Client: How does a small helical binder hold on to a surface where greasy helix faces lie beside charged side chains? The target is a CesD/SycD/LcrH family type III secretion system chaperone from Bordetella, and the minibinder has 63 residues.

Target: MAAPCRGIPGAEAVMGLARGILESGRPLGDALGIAGDDRTALYAVAYELYANKRYDMAQHLFAQLVLYDHQDPRYMKGLAAATQMLGDHEQAVRMYTVAALMDIGDPAVVMHAGDCFRQMGRRAKAIESFDLARAMCSRPEHQEVKRRCEAVLAELRRSA

Starting binder: MTWEEKLFKILEKYTSVNGVLVITSLIFAVRKAAKNPNSKEYQLYKKWFDDFLNELLEEVEKQ

Folding the sequences together gives this model.
């Protein structure tokens, strides 16, 4: 009798990876011999692909980087951004939510989640997200994010 | 239920590689965040995340 998950390619492997990440607490890339320098080089490539609007290729590389090192918020941020640019706003929100928890001092991440909610037509959630991002803008380097959040909030609150 | 318990229930319902990767990363992030719960930014974030997590759990339990 075939195992229940045999008909879903990669399901057992995916759950094995999940257990490995949670049990070890260490980046999977360390176990696979993908050193930090190699991950830095891959990040530079993914970043350049994104900058050149190759979002599908960038998404693939950022997902590999998240798999190799789930502790570095840059990788989840890049994955979220590429996913958003490809139009999968629901998944992008989930990825931004993870990234925001990894890098709690970066209000731009929460603002981008708000953008995704807005693009999905979820007005109330978008307002909540932009309000949160604005409230997190406590430093001079956050002024641009704060200004944008205020502008979008004014627009969202005017449309009923 | 704790955030981690909710996330494990959500993980049981996922069938995609990217979905499992995202939820697994979130479980790790929650475990790490629980070690330093008192920052102002975290306290502001906590409500928003709690709402997100409750919605996601409700969504997957309807499946």
């Amino acid at each position: 009798m075939a195992a229940p998950c045999r008909g879903i390619p990669g399901a057992e492997a995916v759950m094995g990876l999940a257990r490995g990440i949670l049990e070890s607490g260490r980046p999977l890339g360390d176990a696979l011999g993908i050193a930090g320098d190699d991950r830095t080089a891959l990040y530079a490539v993914a970043y350049e692909l994104y900058a050149n609007k190759r979002y599908d290729m960038a998404q693939h590389l950022f997902a590999q980087l998240v798999l190799y090192d789930h502790q570095d918020p840059r990788y989840m941020k890049g994955l979220a951004a590429a996913t958003q640019m490809l139009g999968d706003h629901e998944q992008a929100v989930r990825m931004y939510t993870v990234a925001a928890l990894m890098d709690i001092g970066d209000p731009a991440v929460v603002m981008h989640a708000g953008d995704c909610f807005r693009q999905m037509g979820r007005r109330a959630k978008a307002i909540e997200s932009f309000d949160l991002a604005r409230a997190m803008c406590s430093r001079p380097e956050h002024q641009e994010v704060k200004r944008r959040c205020e502008a979008v909030l004014a627009e969202l609150r005017r449309s009923a | 239920m704790t955030w981690e318990e909710k996330l494990f229930k959500i993980l049981e319902k996922y069938t995609s590689v990217n979905g499992v990767l995202v939820i697994t990363s979130l479980i790790f992030a929650v475990r790490k965040a629980a070690k330093n719960p008192n920052s102002k930014e975290y306290q502001l974030y906590k409500k928003w995340f709690d709402d997100f997590l409750n919605e996601l759990l409700e969504e997957v339990e309807k499946q």

Consultant: It has to bury nonpolar surface snugly while leaving polar groups with partners or water. Every structure and binding change discussed here is a computational prediction, not an observation. Each design is compared with the current lead, initially the starting binder.

Client: The binder's Trp48, in helix 3, lies against target Thr97, Val110, Ala113, Ser129 and Leu132, and hydrogen-bonds to Ser129. Does W48I tighten or loosen the modelled complex?

Consultant: It loosens the modelled complex greatly, and no reliable binding arrangement emerges. Isoleucine probably cannot fill the space of a broad ring, and its side chain offers no hydrogen bond.

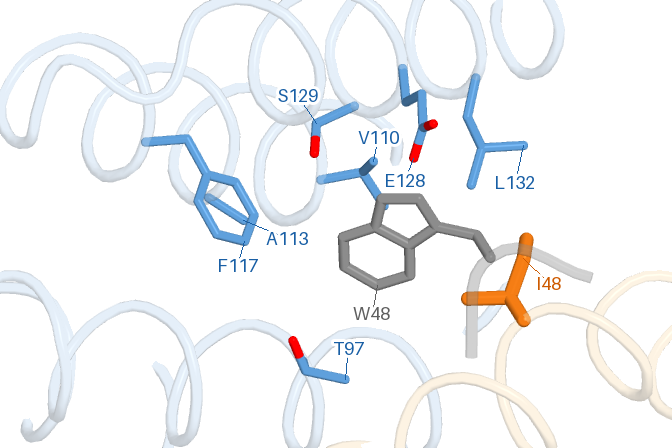
W48I, with the old side chain gray, the new one orange, and target residues including Thr97, Ser129 and Leu132 blue. The close-ups each come from a single predicted structure, whose polar contacts are dashed; a bond that most other predictions lack is treated as absent in the text.

Client: Arg31, in binder helix 2, only grazes target Leu22. Is R31S a favourable mutation?

Consultant: No, it is predicted to be strongly unfavourable. The binder can no longer be placed with confidence, a loss that arginine's faint contact does not explain.

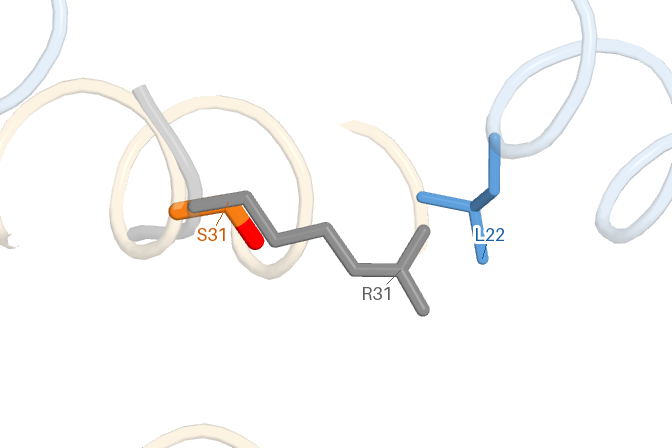
R31S beside target Leu22.

Client: Phe28, in the same helix, rests on the target's loop residues His70 and Gln71. Would F28V leave binding unaffected?

Consultant: No, predicted binding drops sharply, with no dependable bound structure. Valine is presumably too short to cover the loop as the ring does.

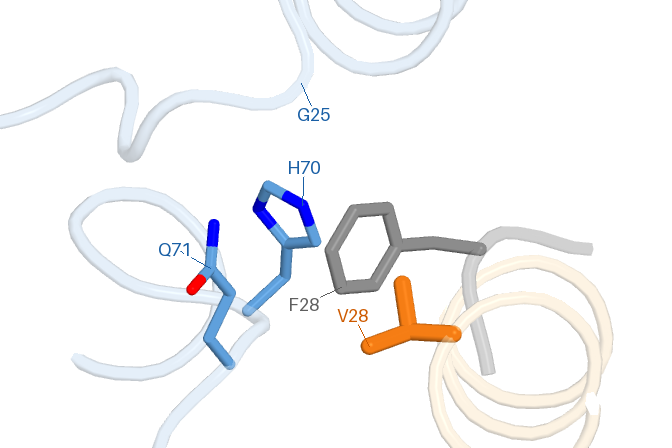
F28V, laid onto the earlier design's pose, near target Gly25, His70 and Gln71.

Client: Thr24, also in helix 2, touches target Ala18, Ile21 and Leu22. Would T24V make the binder better?

Consultant: Probably not; the prediction looks unchanged, and the starting binder remains the current lead. Valine meets the same residues, while binder Trp48 adds contact with target Glu128. Threonine and valine have similar shapes, so the hydroxyl seems dispensable.

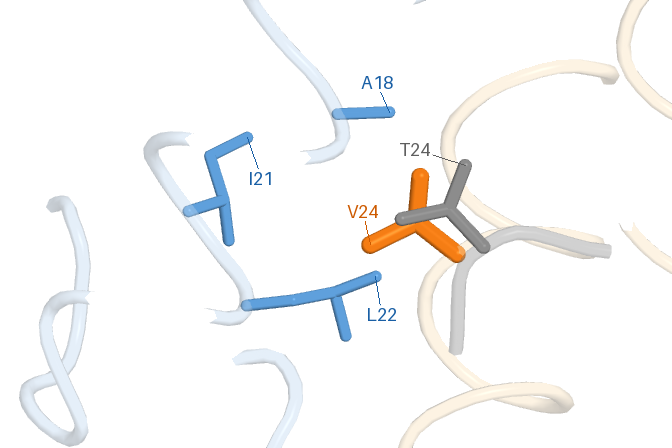
T24V with target Ala18, Ile21 and Leu22.

Client: Tyr45, in binder helix 3, hydrogen-bonds to the target's Thr97 backbone and contacts its Ala100, Leu101 and Ile104. Is Y45L a gain or a loss?

Consultant: A predicted gain, and this design becomes the current lead. Leucine gives up the hydrogen bond and sits against target Ile104 and Met136. Binder Val20 also picks up target Met15, and binder Tyr42 reaches Ile104. A compact hydrophobic side chain may settle more easily into this nonpolar patch.

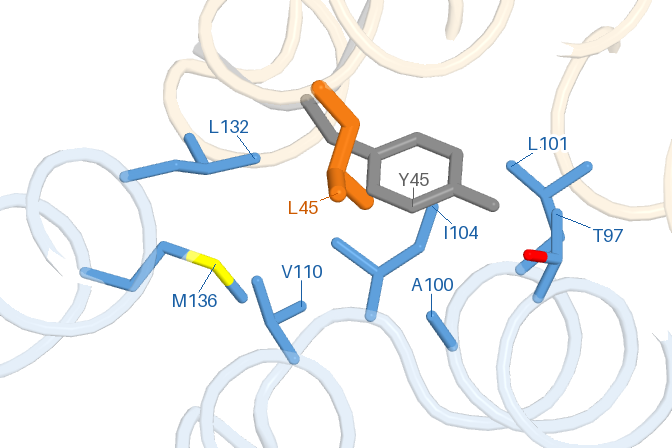
Y45L among target residues including Thr97, Leu101, Ile104 and Met136.

Client: Val20, in binder helix 2, now touches target Val14 and Met15. Is V20I bad news for binding?

Consultant: Neither good nor bad in the model, so valine stays. Isoleucine keeps the same partners, and its extra carbon apparently buys nothing.

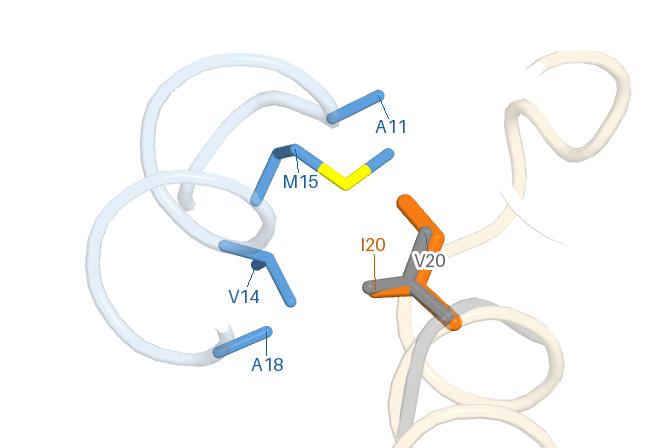
V20I near target Ala11, Val14, Met15 and Ala18.

Client: Binder Trp48 still spans target Thr97, Val110, Ala113, Ser129 and Leu132, with its hydrogen bond to Ser129. Does W48Y tighten or loosen the complex?

Consultant: It loosens the computed complex considerably, so tryptophan stays. Tyrosine keeps the hydrogen bond and touches target Glu128, Ser129 and Leu132, but loses the others. Binder helix 2 also loses contact with target Met15, Val66 and Met95. In this background, the smaller ring may unsettle the wider interface.

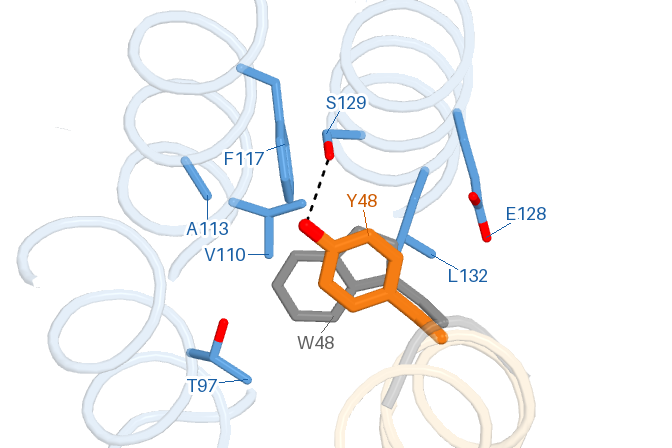
W48Y with target residues including Thr97, Val110, Ser129 and Leu132.

Client: Tyr14, in a binder loop, hydrogen-bonds to target Arg94. Is it true that Y14Q would leave binding unaffected?

Consultant: No, binding is predicted to rise, and Y14Q joins Y45L in the current lead. Glutamine has no lasting target contact. Binder Val22, Phe28 and Phe52 gain contacts with target Arg94, Met102 and Val93, respectively, while binder Val17 and Val20 lose target Val14 and Met15. Releasing Arg94 may let it pack elsewhere, though the contacts do not settle the cause.

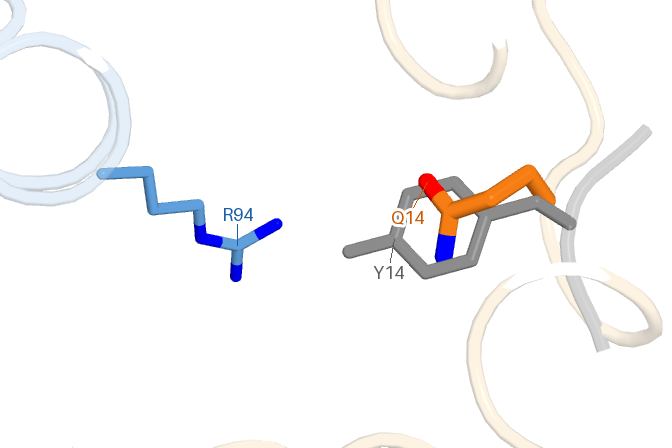
Y14Q beside target Arg94.

Client: Lys32, in binder helix 2, hydrogen-bonds to the backbone of target Met102. Would K32D improve the binder?

Consultant: Probably not; predicted binding is about the same, so lysine stays. Aspartate finds no steady partner. Binder Phe28 trades target Gln71 and Met102 for Ile21 and Leu22, and binder Thr24 loses Ile21. The hydrogen bond seems either minor or offset by this repacking.

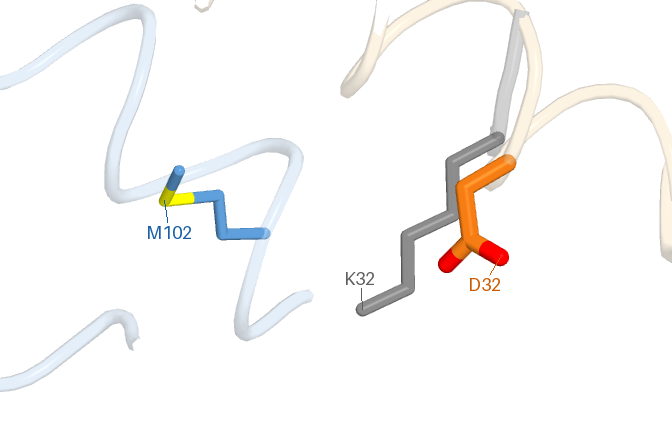
K32D beside target Met102.

Client: Glu59, in binder helix 3, forms a salt bridge with target Arg94 but lies near the target's similarly charged Glu90. Is E59D a gain or a loss?

Consultant: Seemingly a wash in the model, and it is not kept. The shorter aspartate loses the bridge and remains near Glu90, while binder Phe28 leaves target Met102. The bridge may be worth little, as is common where water competes for charges.

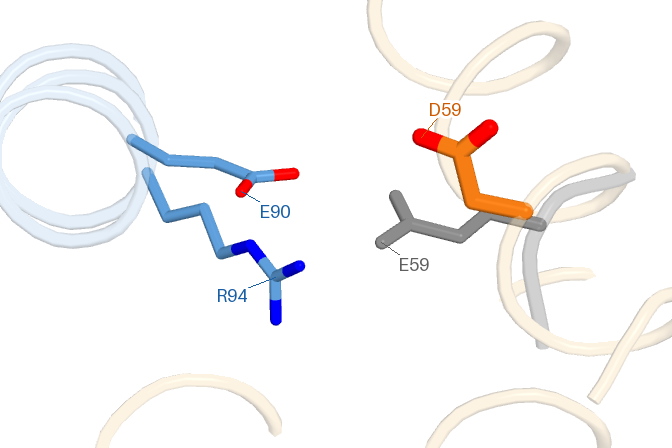
E59D with target Glu90 and Arg94.

Client: Back at binder Lys32, with its bond to the target's Met102 backbone, is K32E bad news?

Consultant: The prediction is neither good nor bad, and the current lead stands. Glutamate makes no persistent contact. Binder Val17 regains target Val14, while binder Thr24 and Phe28 lose target Ile21 and Met102. With both acids tolerated, a positive charge looks unnecessary here.

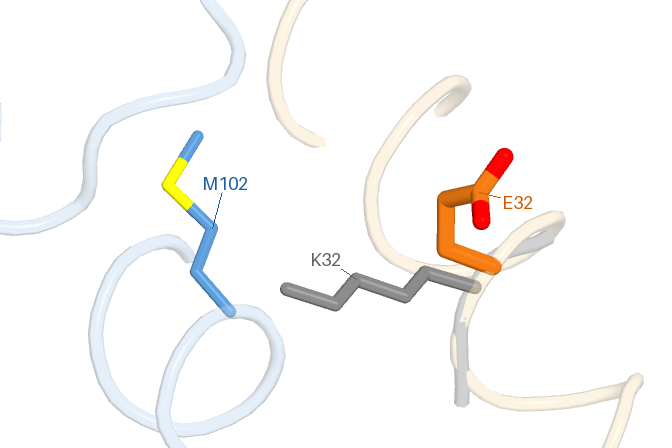
K32E beside target Met102.

Client: Leu26, in binder helix 2, presses against target Thr97 and Val98. Does L26A tighten or loosen the complex?

Consultant: It tightens the modelled complex greatly, and the current lead now carries Y45L, Y14Q and L26A. Alanine touches only Val98. Binder Val17, Leu21 and Val22 gain target Val14, Ala63 and Met76, respectively, although binder Phe28 and Phe52 lose target Met102 and Val93. Leucine may act as a wedge, so trimming it could let the start of helix 2 seat more closely.

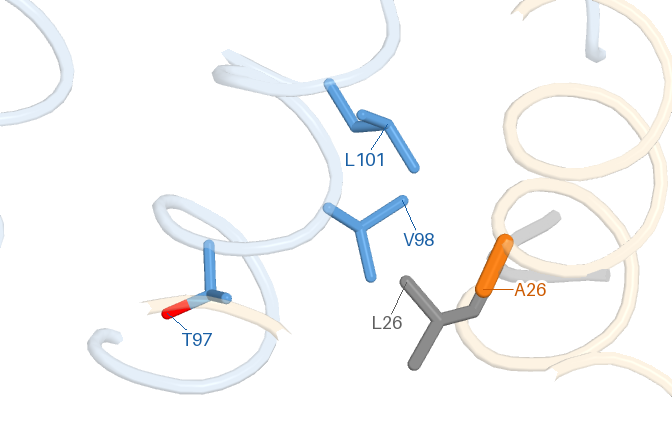
L26A against target Thr97, Val98 and Leu101.

Client: Leu44, in binder helix 3, contacts target Met136. Is L44I favourable?

Consultant: No, it is predicted to be unfavourable. Isoleucine touches target Leu132 instead. Binder Leu21 loses target Ala63, and binder Ser25 loses its hydrogen bond to the target's His70 backbone. Branching next to the backbone may nudge the binder out of place.

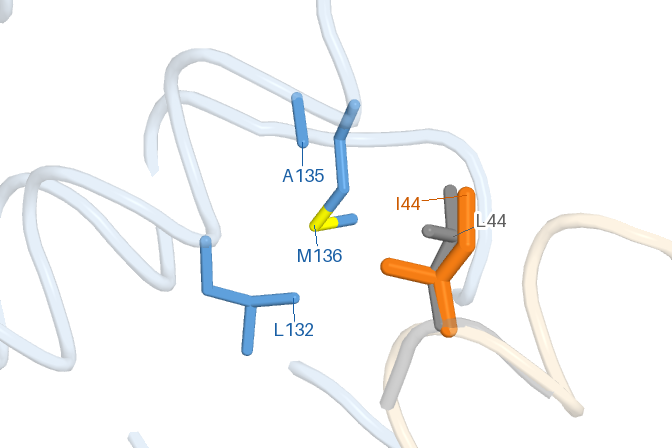
L44I near target Leu132, Ala135 and Met136.

Client: Would L44A, shortening that same leucine beside target Met136, leave binding unaffected?

Consultant: Yes, essentially unaffected in the prediction, and leucine stays. Alanine merely brushes target Leu132. This suggests that isoleucine's trouble is its shape, since the Met136 contact can go at little cost.

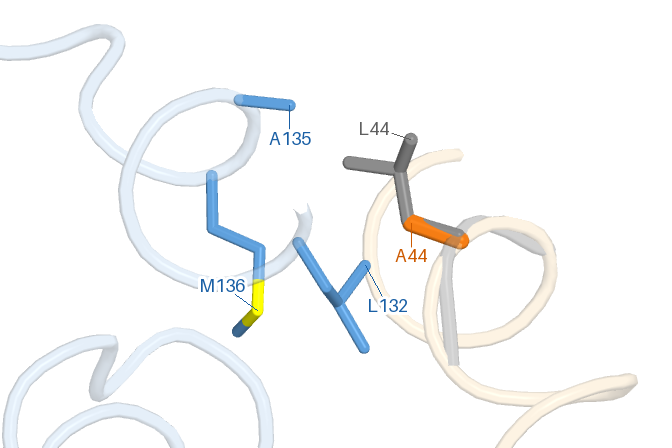
L44A near target Leu132, Ala135 and Met136.

Client: Glu41, in binder helix 3, leans on Ile104 in a target loop. Would E41D make a better binder?

Consultant: Probably not; computed binding looks unchanged, so glutamate stays. Aspartate contacts target Gly105 instead, and binder Leu44 adds target Ala135. Either acid seems to suit this loop.

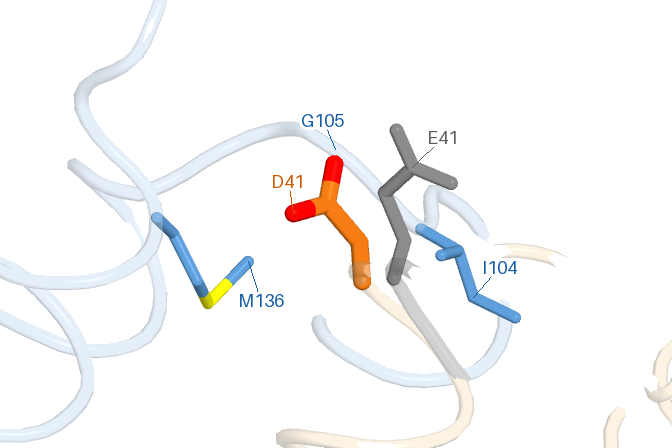
E41D with target Ile104, Gly105 and Met136.

Client: In the current lead, Trp48 touches target Thr97, Ala100, Val110, Ala113, Glu128, Ser129 and Leu132, still hydrogen-bonding to Ser129. Is W48Y a gain or a loss here?

Consultant: Seemingly neither, by the prediction, and tryptophan is retained. Tyrosine holds Thr97, Glu128, Ser129, Leu132 and the hydrogen bond, with nothing lost elsewhere. The same mutation is very costly without Y14Q and L26A, so together they may steady the interface enough to tolerate a smaller ring. Their shares cannot be separated.

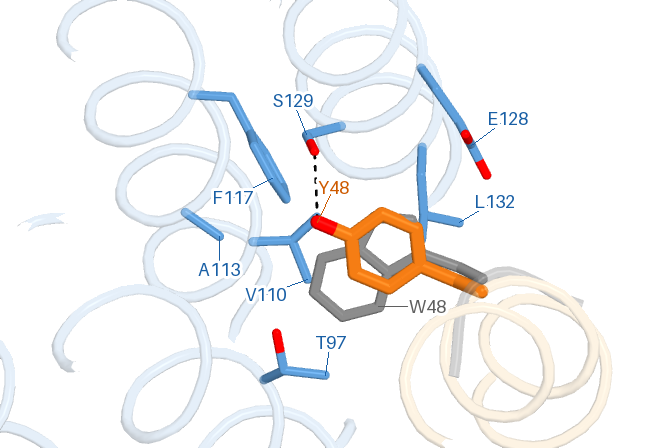
W48Y with target residues including Thr97, Glu128, Ser129 and Leu132.

Client: Tyr42, in binder helix 3, only skims target Leu101 and Ile104. Is Y42F bad news for binding?

Consultant: No, it is computed to be neutral, and tyrosine stays. Phenylalanine contacts both residues more fully, apparently without enough benefit to matter.

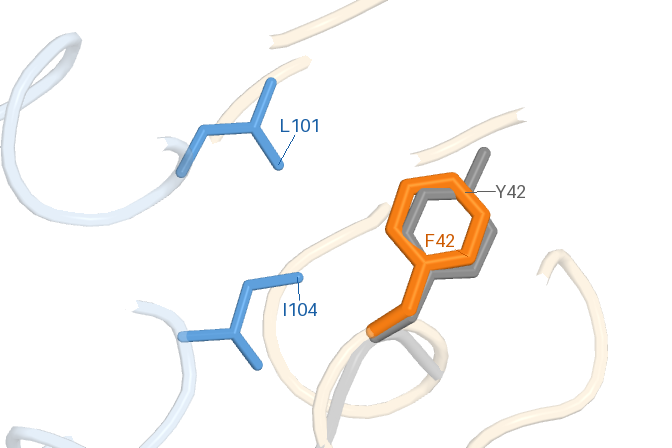
Y42F beside target Leu101 and Ile104.

Client: Which design is best overall?

Consultant: The one carrying Y14Q, L26A and Y45L. It is predicted to bind far better than the start, with a confidently modelled interface.

Final binder: MTWEEKLFKILEKQTSVNGVLVITSAIFAVRKAAKNPNSKEYQLLKKWFDDFLNELLEEVEKQ

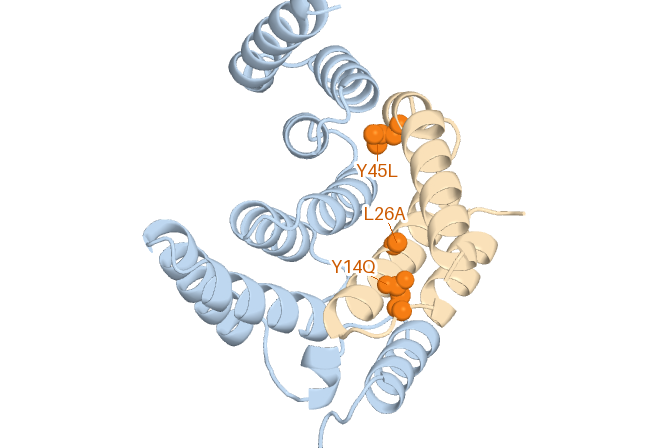
The final complex, with the target pale blue, the binder pale orange, and the side chains from Y14Q, L26A and Y45L as orange spheres.

Client: What does this target want from a binder?

Consultant: The predictions favour a mostly hydrophobic face on binder helices 2 and 3, anchored by aromatic rings. Binder Phe28 covers the target's His70 and Gln71 loop, while binder Trp48 reaches among the target's helices and hydrogen-bonds to its Ser129. Tyrosine can stand in at 48 only in the improved background. Around these anchors, binder Leu21, Val22, Phe49 and Phe52 supply further packing, though no mutation tests them.

Elsewhere on the binder, the predictions favour less bulk: alanine at 26 against target Val98, leucine at 45 against target Ile104 and Met136, and glutamine over tyrosine at 14. They also favour keeping Arg31, for unclear reasons. Binder positions 20, 24, 32, 41, 42 and 59 tolerate the mutations tried, even some that remove a hydrogen bond or salt bridge. What they argue against is replacing the rings at 28 and 48 with smaller branched side chains, or putting isoleucine at 44, where leucine or alanine fits.